Tuning a minibinder against hydrogenase 1 maturation protease

The target is hydrogenase 1 maturation protease from the PVC group of bacteria. Its site is made mostly of loops, where exposed hydrophobic side chains lie among serines and charged residues. All structures and binding outcomes here are computed, and none is measured.

Target sequence, possibly one domain of the protein: MARTLILALGNPILSDDAAGWEIADRLRPRLHGRCDIVIEKESSASLDLIPRLGGFDRLLILDAIQLGQAPPGTLYRFTLEDFASTIRYSSAHDLNFASAFALGRQMGYAIPADIRIYAVEVVELRRFAEGCTPPVRNAIPGIADAIVRDLA

Starting 71-residue minibinder: MKSKYELVAEAAGRKYGLSRPMIEEFRKVVERSGRNPSEVLDDTLKKNLPPDEYREYTEEGKPWLDRLARQ

Modelled complex:
Amino acid sequence: MARTLILALGNPILSDDAAGWEIADRLRPRLHGRCDIVIEKESSASLDLIPRLGGFDRLLILDAIQLGQAPPGTLYRFTLEDFASTIRYSSAHDLNFASAFALGRQMGYAIPADIRIYAVEVVELRRFAEGCTPPVRNAIPGIADAIVRDLA
Amino acid sequence: MKSKYELVAEAAGRKYGLSRPMIEEFRKVVERSGRNPSEVLDDTLKKNLPPDEYREYTEEGKPWLDRLARQ
């Protein structure tokens, strides 16, 4: 039985940096009956996350991204390989996932074989404000729907 | 489980480009000294931010911390 961790990255007081957490909040009631899925929120992406990945076959990372190449609220679906190729501005949270996971494997930690990054194009990451800007917030229900369909 | 003070410190760190070791050192100082976490964070940011950014923090970031402390 495949076990899935949904890891929502973000900070609730940095405007659109709350996007991953708001998606997770939307997902919880939709996935409540799925015992194969665990949803966790995290405000700091650090190497301390690596030991916590053990026991999962699949990892979904929910994150905000500011590529500036699509309207706010646009959902990107990256593999770890895709994400590594955009490393310069890969995440709002300063963790190089490809390097961190490679290091974790080298140290003997079990890393999920199936890693998916759900990134949301955002407007504002640098202002103290509770919750997402309207265009990003308005997109979150559709993003949650897409994730539920992907996990069906 | 991250404390609400850590959430504010992490937000400030990301907004102003402060180092991850500085955020970890904040936590250790609070544990070792027994000092009020709000005071330690304020001192740290005052020392490390230009005056205009520190003022912005006190107006926009610190109210969030104060609200959390009253829960």

At the start, binder helix 1 lays L7, V8 and A11 against target P12, I13 and L14, while binder W64 reaches target I13 and E130 from helix 4. Each trial mutates the best binder so far, called the current lead.

Trial 1, K2L+K15Y, gives a far poorer predicted binder. In the current lead, loop residue K2 forms a salt bridge with target E42, and K15 in helix 1 contacts target R126 and F128. The variant cannot be placed reliably, and neither mutation can be blamed alone.

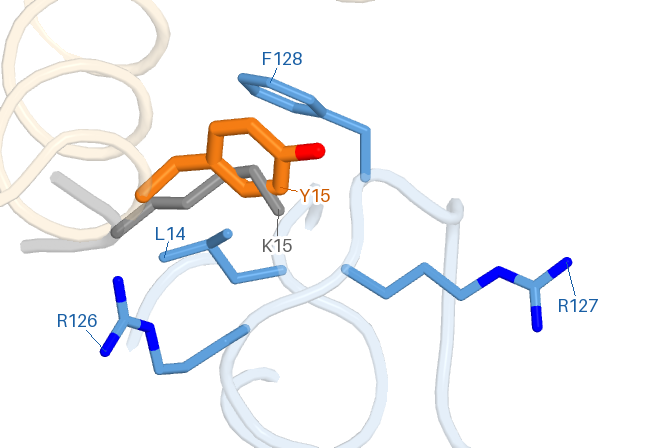
K15Y beside target R126 and F128, with the old side chain gray, the new one orange and target residues blue. Here and below, any dashes link polar atoms that lie close in one sampled model; only those that persist from model to model count as bonds in the text.

Trial 2, R14H+Y57M+G61L, is less likely to bind, by the model. Binder R14 pairs with target D17 and hydrogen bonds to S43, A92 and H93, whereas the two helix 4 positions only graze target F128. A shorter, mostly neutral histidine may fail to replace arginine, but there is no dependable pose to check.

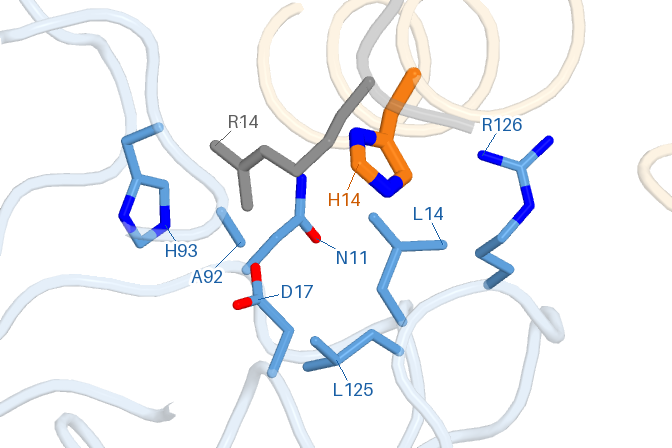
R14H near target D17, A92 and H93.

In trial 3, A11Y alone makes a much poorer predicted binder. The original alanine sits against target I13 and L14. The variant's placement is uncertain, but tyrosine is probably too large for a space that suits a methyl group.

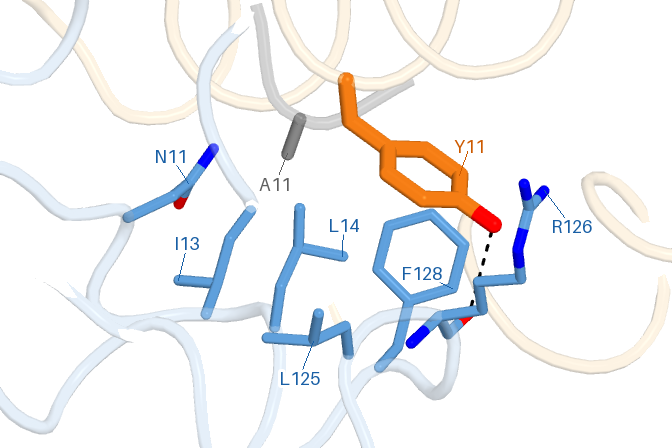
A11Y beside target I13, L14 and F128.

Trial 4, A9L+R14K+G61D, yields a better predicted binder and becomes the current lead. Binder K14 keeps the salt bridge to target D17 without arginine's hydrogen bonds. Binder D61 rests against target F128, which glycine hardly reached, and binder W64 gains contact with that ring too. Position 9 in helix 1 has no consistent target contact either way. Fuller packing around F128 may help, though no mutation is isolated.

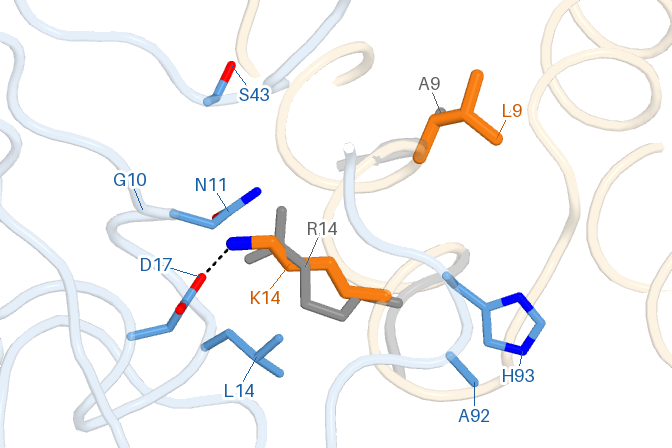
R14K and A9L, with target L14, D17 and H93.

With V8T+A11F+G17A, trial 5 is far less likely to bind, by the model. In the current lead, V8 touches target I13, A11 touches target I13, L14 and F128, and loop residue G17 makes no steady contact. No reliable pose emerges, but another large ring at position 11 suggests crowding again.

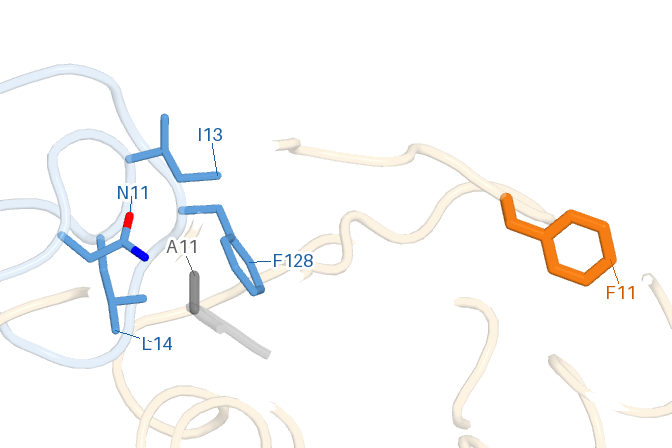
A11F, with the variant laid onto the earlier design's pose, near target I13, L14 and F128.

Trial 6, Y57L+D61N, produces a far better predicted binder, and both mutations carry forward. Binder L57 meets target F128, where tyrosine had no steady contact. Binder N61 stays against the ring and adds a hydrogen bond to its backbone, plausibly because an amide can donate a hydrogen where aspartate cannot. The whole binder also shifts: K4 pairs with target E130, and L7 contacts target I13 in place of V8 and A11. The credit belongs to the pair.

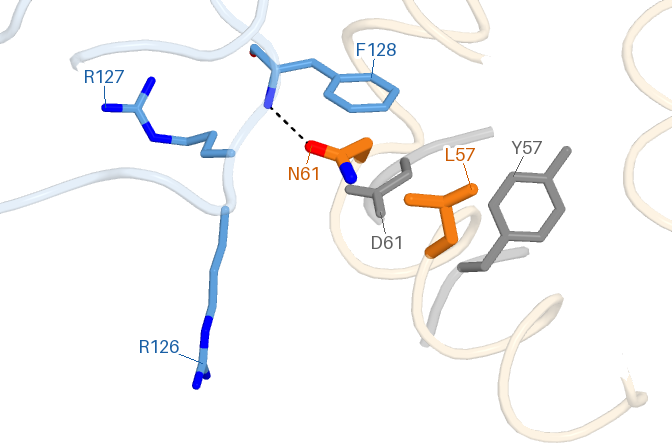
D61N and Y57L beside target R126, R127 and F128.

Trial 7, V8A+E10L+E60D, is about as likely to bind, by the model, so the current lead stays. Binder A8 touches target F128 as valine did, and L10 trades a hydrogen bond to target S43 for packing that extends to S44. In helix 4, D60 sheds both an unfavorable approach to acidic target E124 and contact with R126. Gains and losses may cancel.

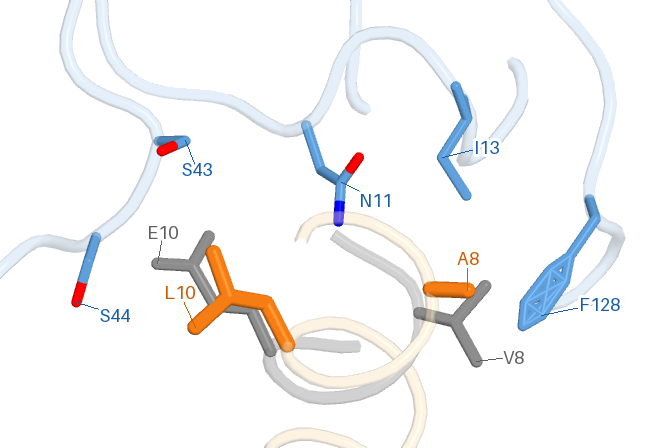
E10L and V8A near target S43, S44 and F128.

Trial 8, W64Y, gives a comparable predicted binder and is not kept. Like tryptophan, tyrosine covers target I13, F128 and E130 and hydrogen bonds to E130, so either polar aromatic seems to serve. Binder K14 loses its salt bridge to target D17 without evident cost.

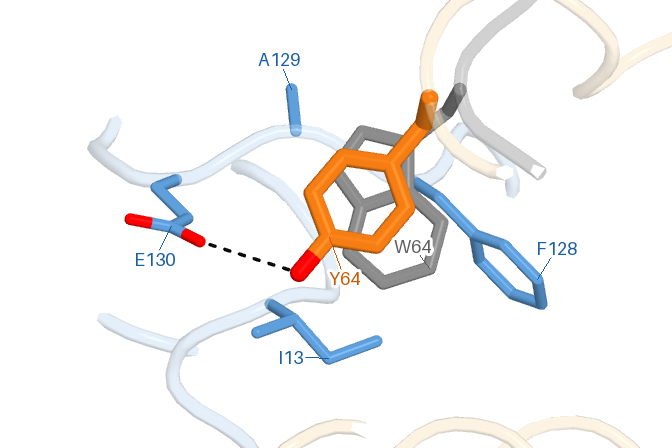
W64Y beside target I13, F128 and E130.

In trial 9, A11S+N61L+W64M makes a far poorer predicted binder, with no trustworthy pose. Serine puts a hydroxyl where alanine met hydrophobic target L14 and F128. The other mutations remove side chains that hydrogen bond to target F128 and E130. Any of the three could contribute.

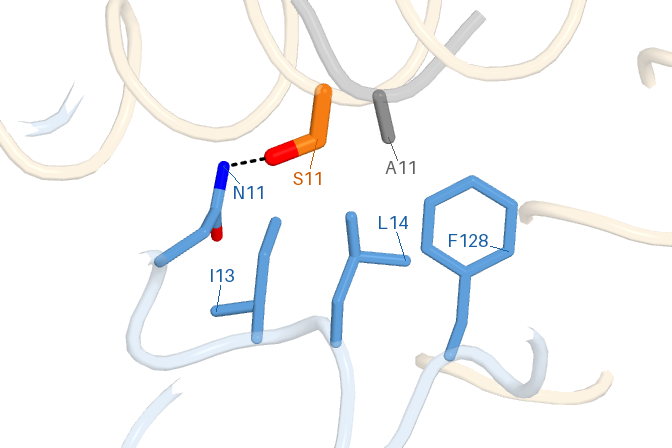
A11S near target I13, L14 and F128.

Trial 10, V8A+K14R+K15A, leaves the design about as likely to bind, by the model, and is set aside. Binder A8 retains contact with target F128, and R14 pairs with target D94 as well as D17. Binder A15 reaches target R126, where lysine no longer had a steady contact. Extra contacts do not always improve a prediction.

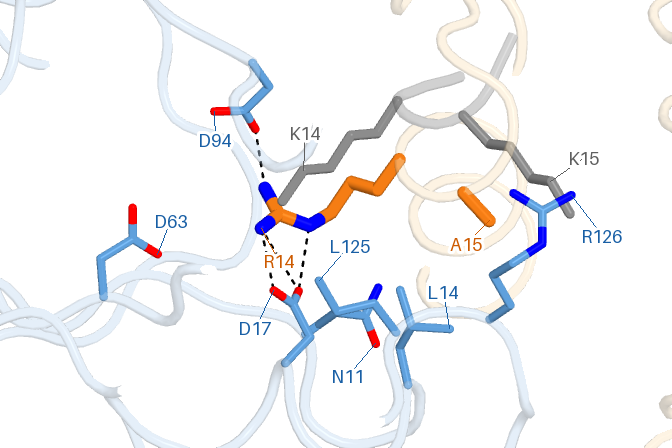
K14R and K15A with target D17, D94 and R126.

Trial 11, E60Y, is more likely to bind, by the model, and becomes the current lead. Glutamate lay against target R126 but close to the like charge of E124. Tyrosine hydrogen bonds to target E124 and R127 and lies along R126 and R127, so relief of repulsion may contribute. Elsewhere, binder R20 gains a salt bridge to target D48, while binder K14 loses its own to target D17.

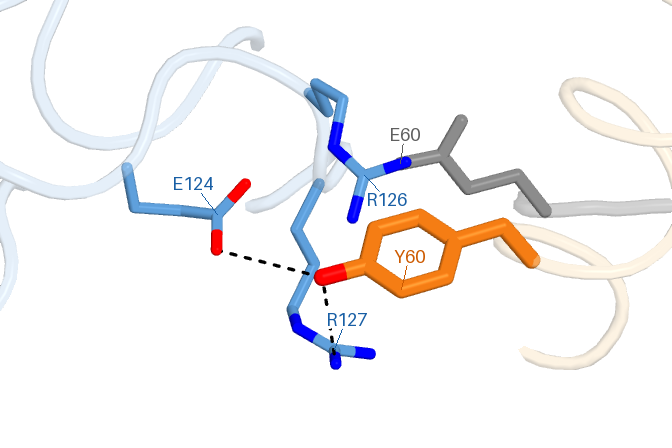
E60Y beside target E124, R126 and R127.

Trial 12, K2L+R20K, is a similar predicted binder and is not adopted. Binder position 2 loses its hydrogen bond to target S43, while K20 in helix 2 preserves the salt bridge to target D48. The loop's hydrogen bond looks dispensable in this pose.

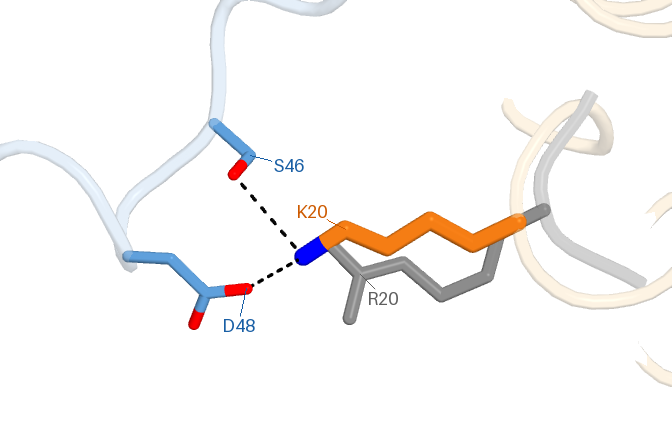
R20K near target S46 and D48.

With N61Y+W64S, trial 13 is much less likely to bind, by the model. Binder position 61 gives up hydrogen bonds to the backbone of target R126 and F128 and touches I13 instead. Binder S64 only brushes target E130, where tryptophan also covered I13 and F128. The pose shifts, probably because helix 4 loses its hold around F128.

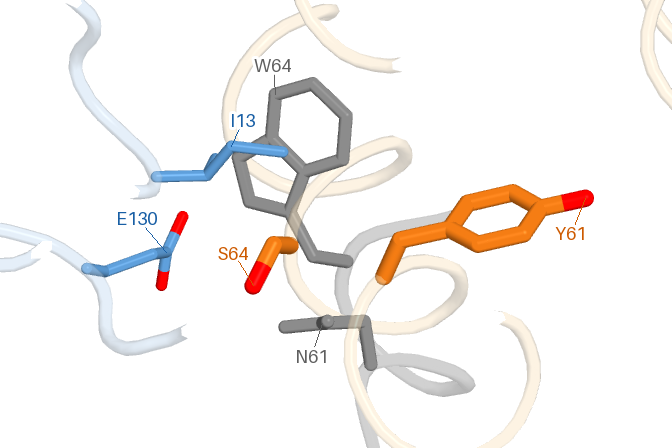
N61Y and W64S, with the old binder laid onto the new pose, near target I13 and E130.

Trial 14, Y60D, gives a roughly equal predicted binder, so tyrosine stays. Aspartate loses the contacts with target E124, R126 and R127, which suggests they are not essential. Being shorter than glutamate, it may escape repulsion from E124. Yet D60 brought no gain among the mutations of trial 7, so the contacts explain this position only partly.

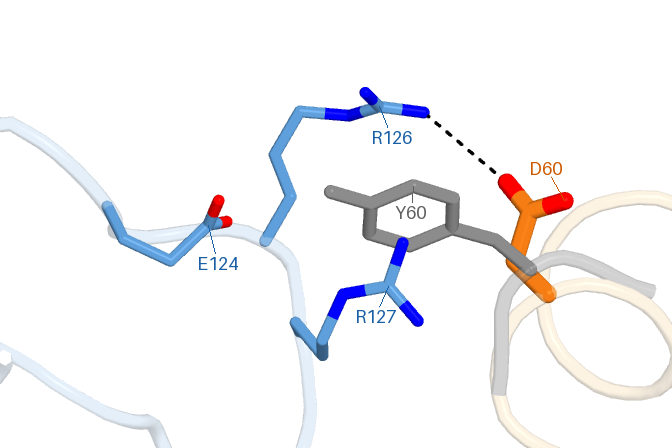
Y60D beside target E124, R126 and R127.

In trial 15, W64M results in a poorer predicted binder. Methionine still touches target F128 but loses I13 and E130, including the hydrogen bond. Since tyrosine was tolerated here, the position appears to favor a broad ring bearing a hydrogen bond donor.

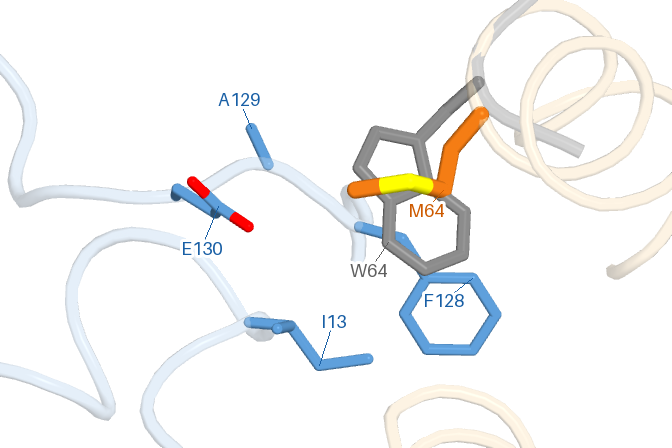
W64M near target I13, F128 and E130.

Trial 16, E10F+L57Y, is far less likely to bind, by the model. Binder F10 touches target S44 but cannot make glutamate's hydrogen bonds to S43 and S44. Binder Y57 loses leucine's contact with target F128, and the pose moves. Leucine at position 10 was tolerated in trial 7, which casts suspicion on L57Y, although phenylalanine's bulk could also matter.

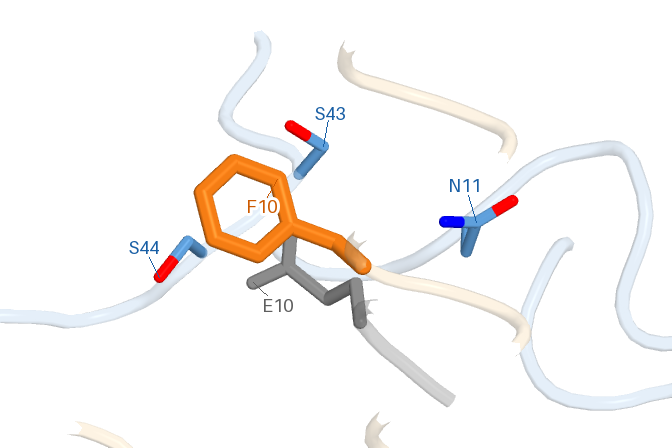
E10F beside target N11, S43 and S44.

Trial 17, L7F+Y60W, comes out about level as a predicted binder and is not retained. Binder F7 keeps leucine's contacts with target N11, P12 and I13 and adds W21 and S43. Binder W60 stays against target R127 but lacks tyrosine's hydrogen bonds. Both positions seem to have room for larger side chains.

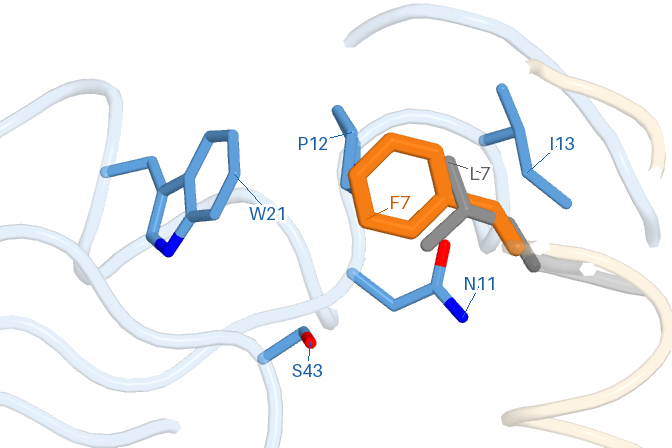
L7F among target N11, P12, I13, W21 and S43.

Trial 18, L65E, makes a far poorer predicted binder. Leucine in helix 4 rests on target F128, whereas glutamate finds no steady partner. The pose shifts, and binder K4 loses its salt bridge to target E130. A charge is probably costly to bury beside the phenylalanine ring.

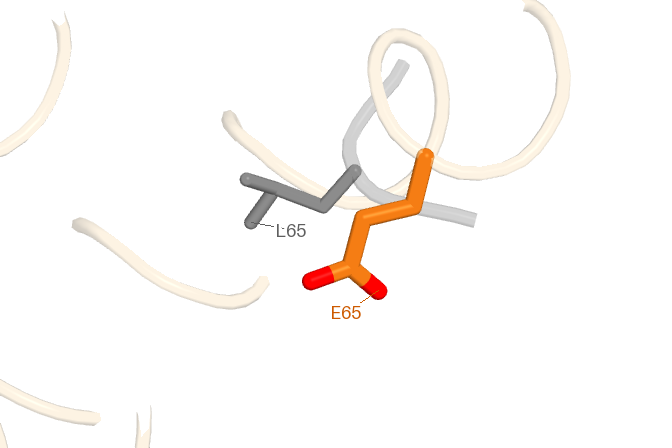
L65E, with the old binder laid onto the new pose.

The best design is the one from trial 11. It carries A9L+R14K+Y57L+E60Y+G61N and is a far better predicted binder than the start, with a confidently modelled interface.

Final sequence: MKSKYELVLEAAGKKYGLSRPMIEEFRKVVERSGRNPSEVLDDTLKKNLPPDEYRELTEYNKPWLDRLARQ

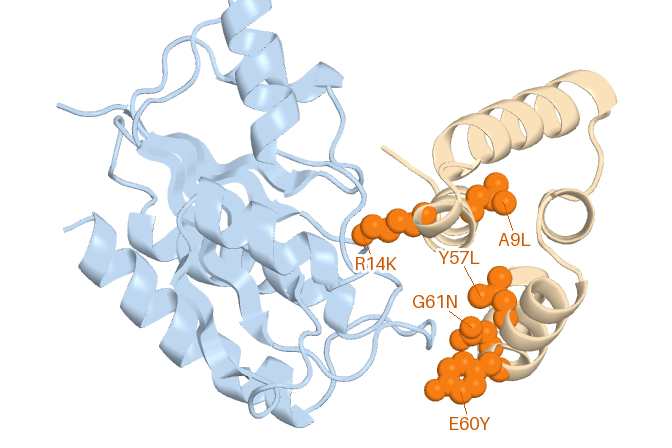
The final complex, with the target pale blue, the binder pale orange and side chains that differ from the start as orange spheres.

The predictions favor a binder that surrounds target F128 from helix 4. That means leucines at binder positions 57 and 65, an asparagine at 61 to hydrogen bond with the target backbone, and tryptophan or tyrosine at 64 to span target I13, F128 and E130. On helix 1, they favor a hydrophobic residue at 7 against target N11, P12 and I13, and a small alanine at 11 against target L14.

Around this core, binder K4, R20 and E56 pair with target E130, D48 and R126, respectively, though their separate value is untested. Binder position 14 accepts lysine or arginine, and position 60 accepts several side chains, with tyrosine preferred to glutamate. The clearest things to avoid are a large ring at binder position 11, a negative charge at 65, and the loss of the aromatic side chain at 64.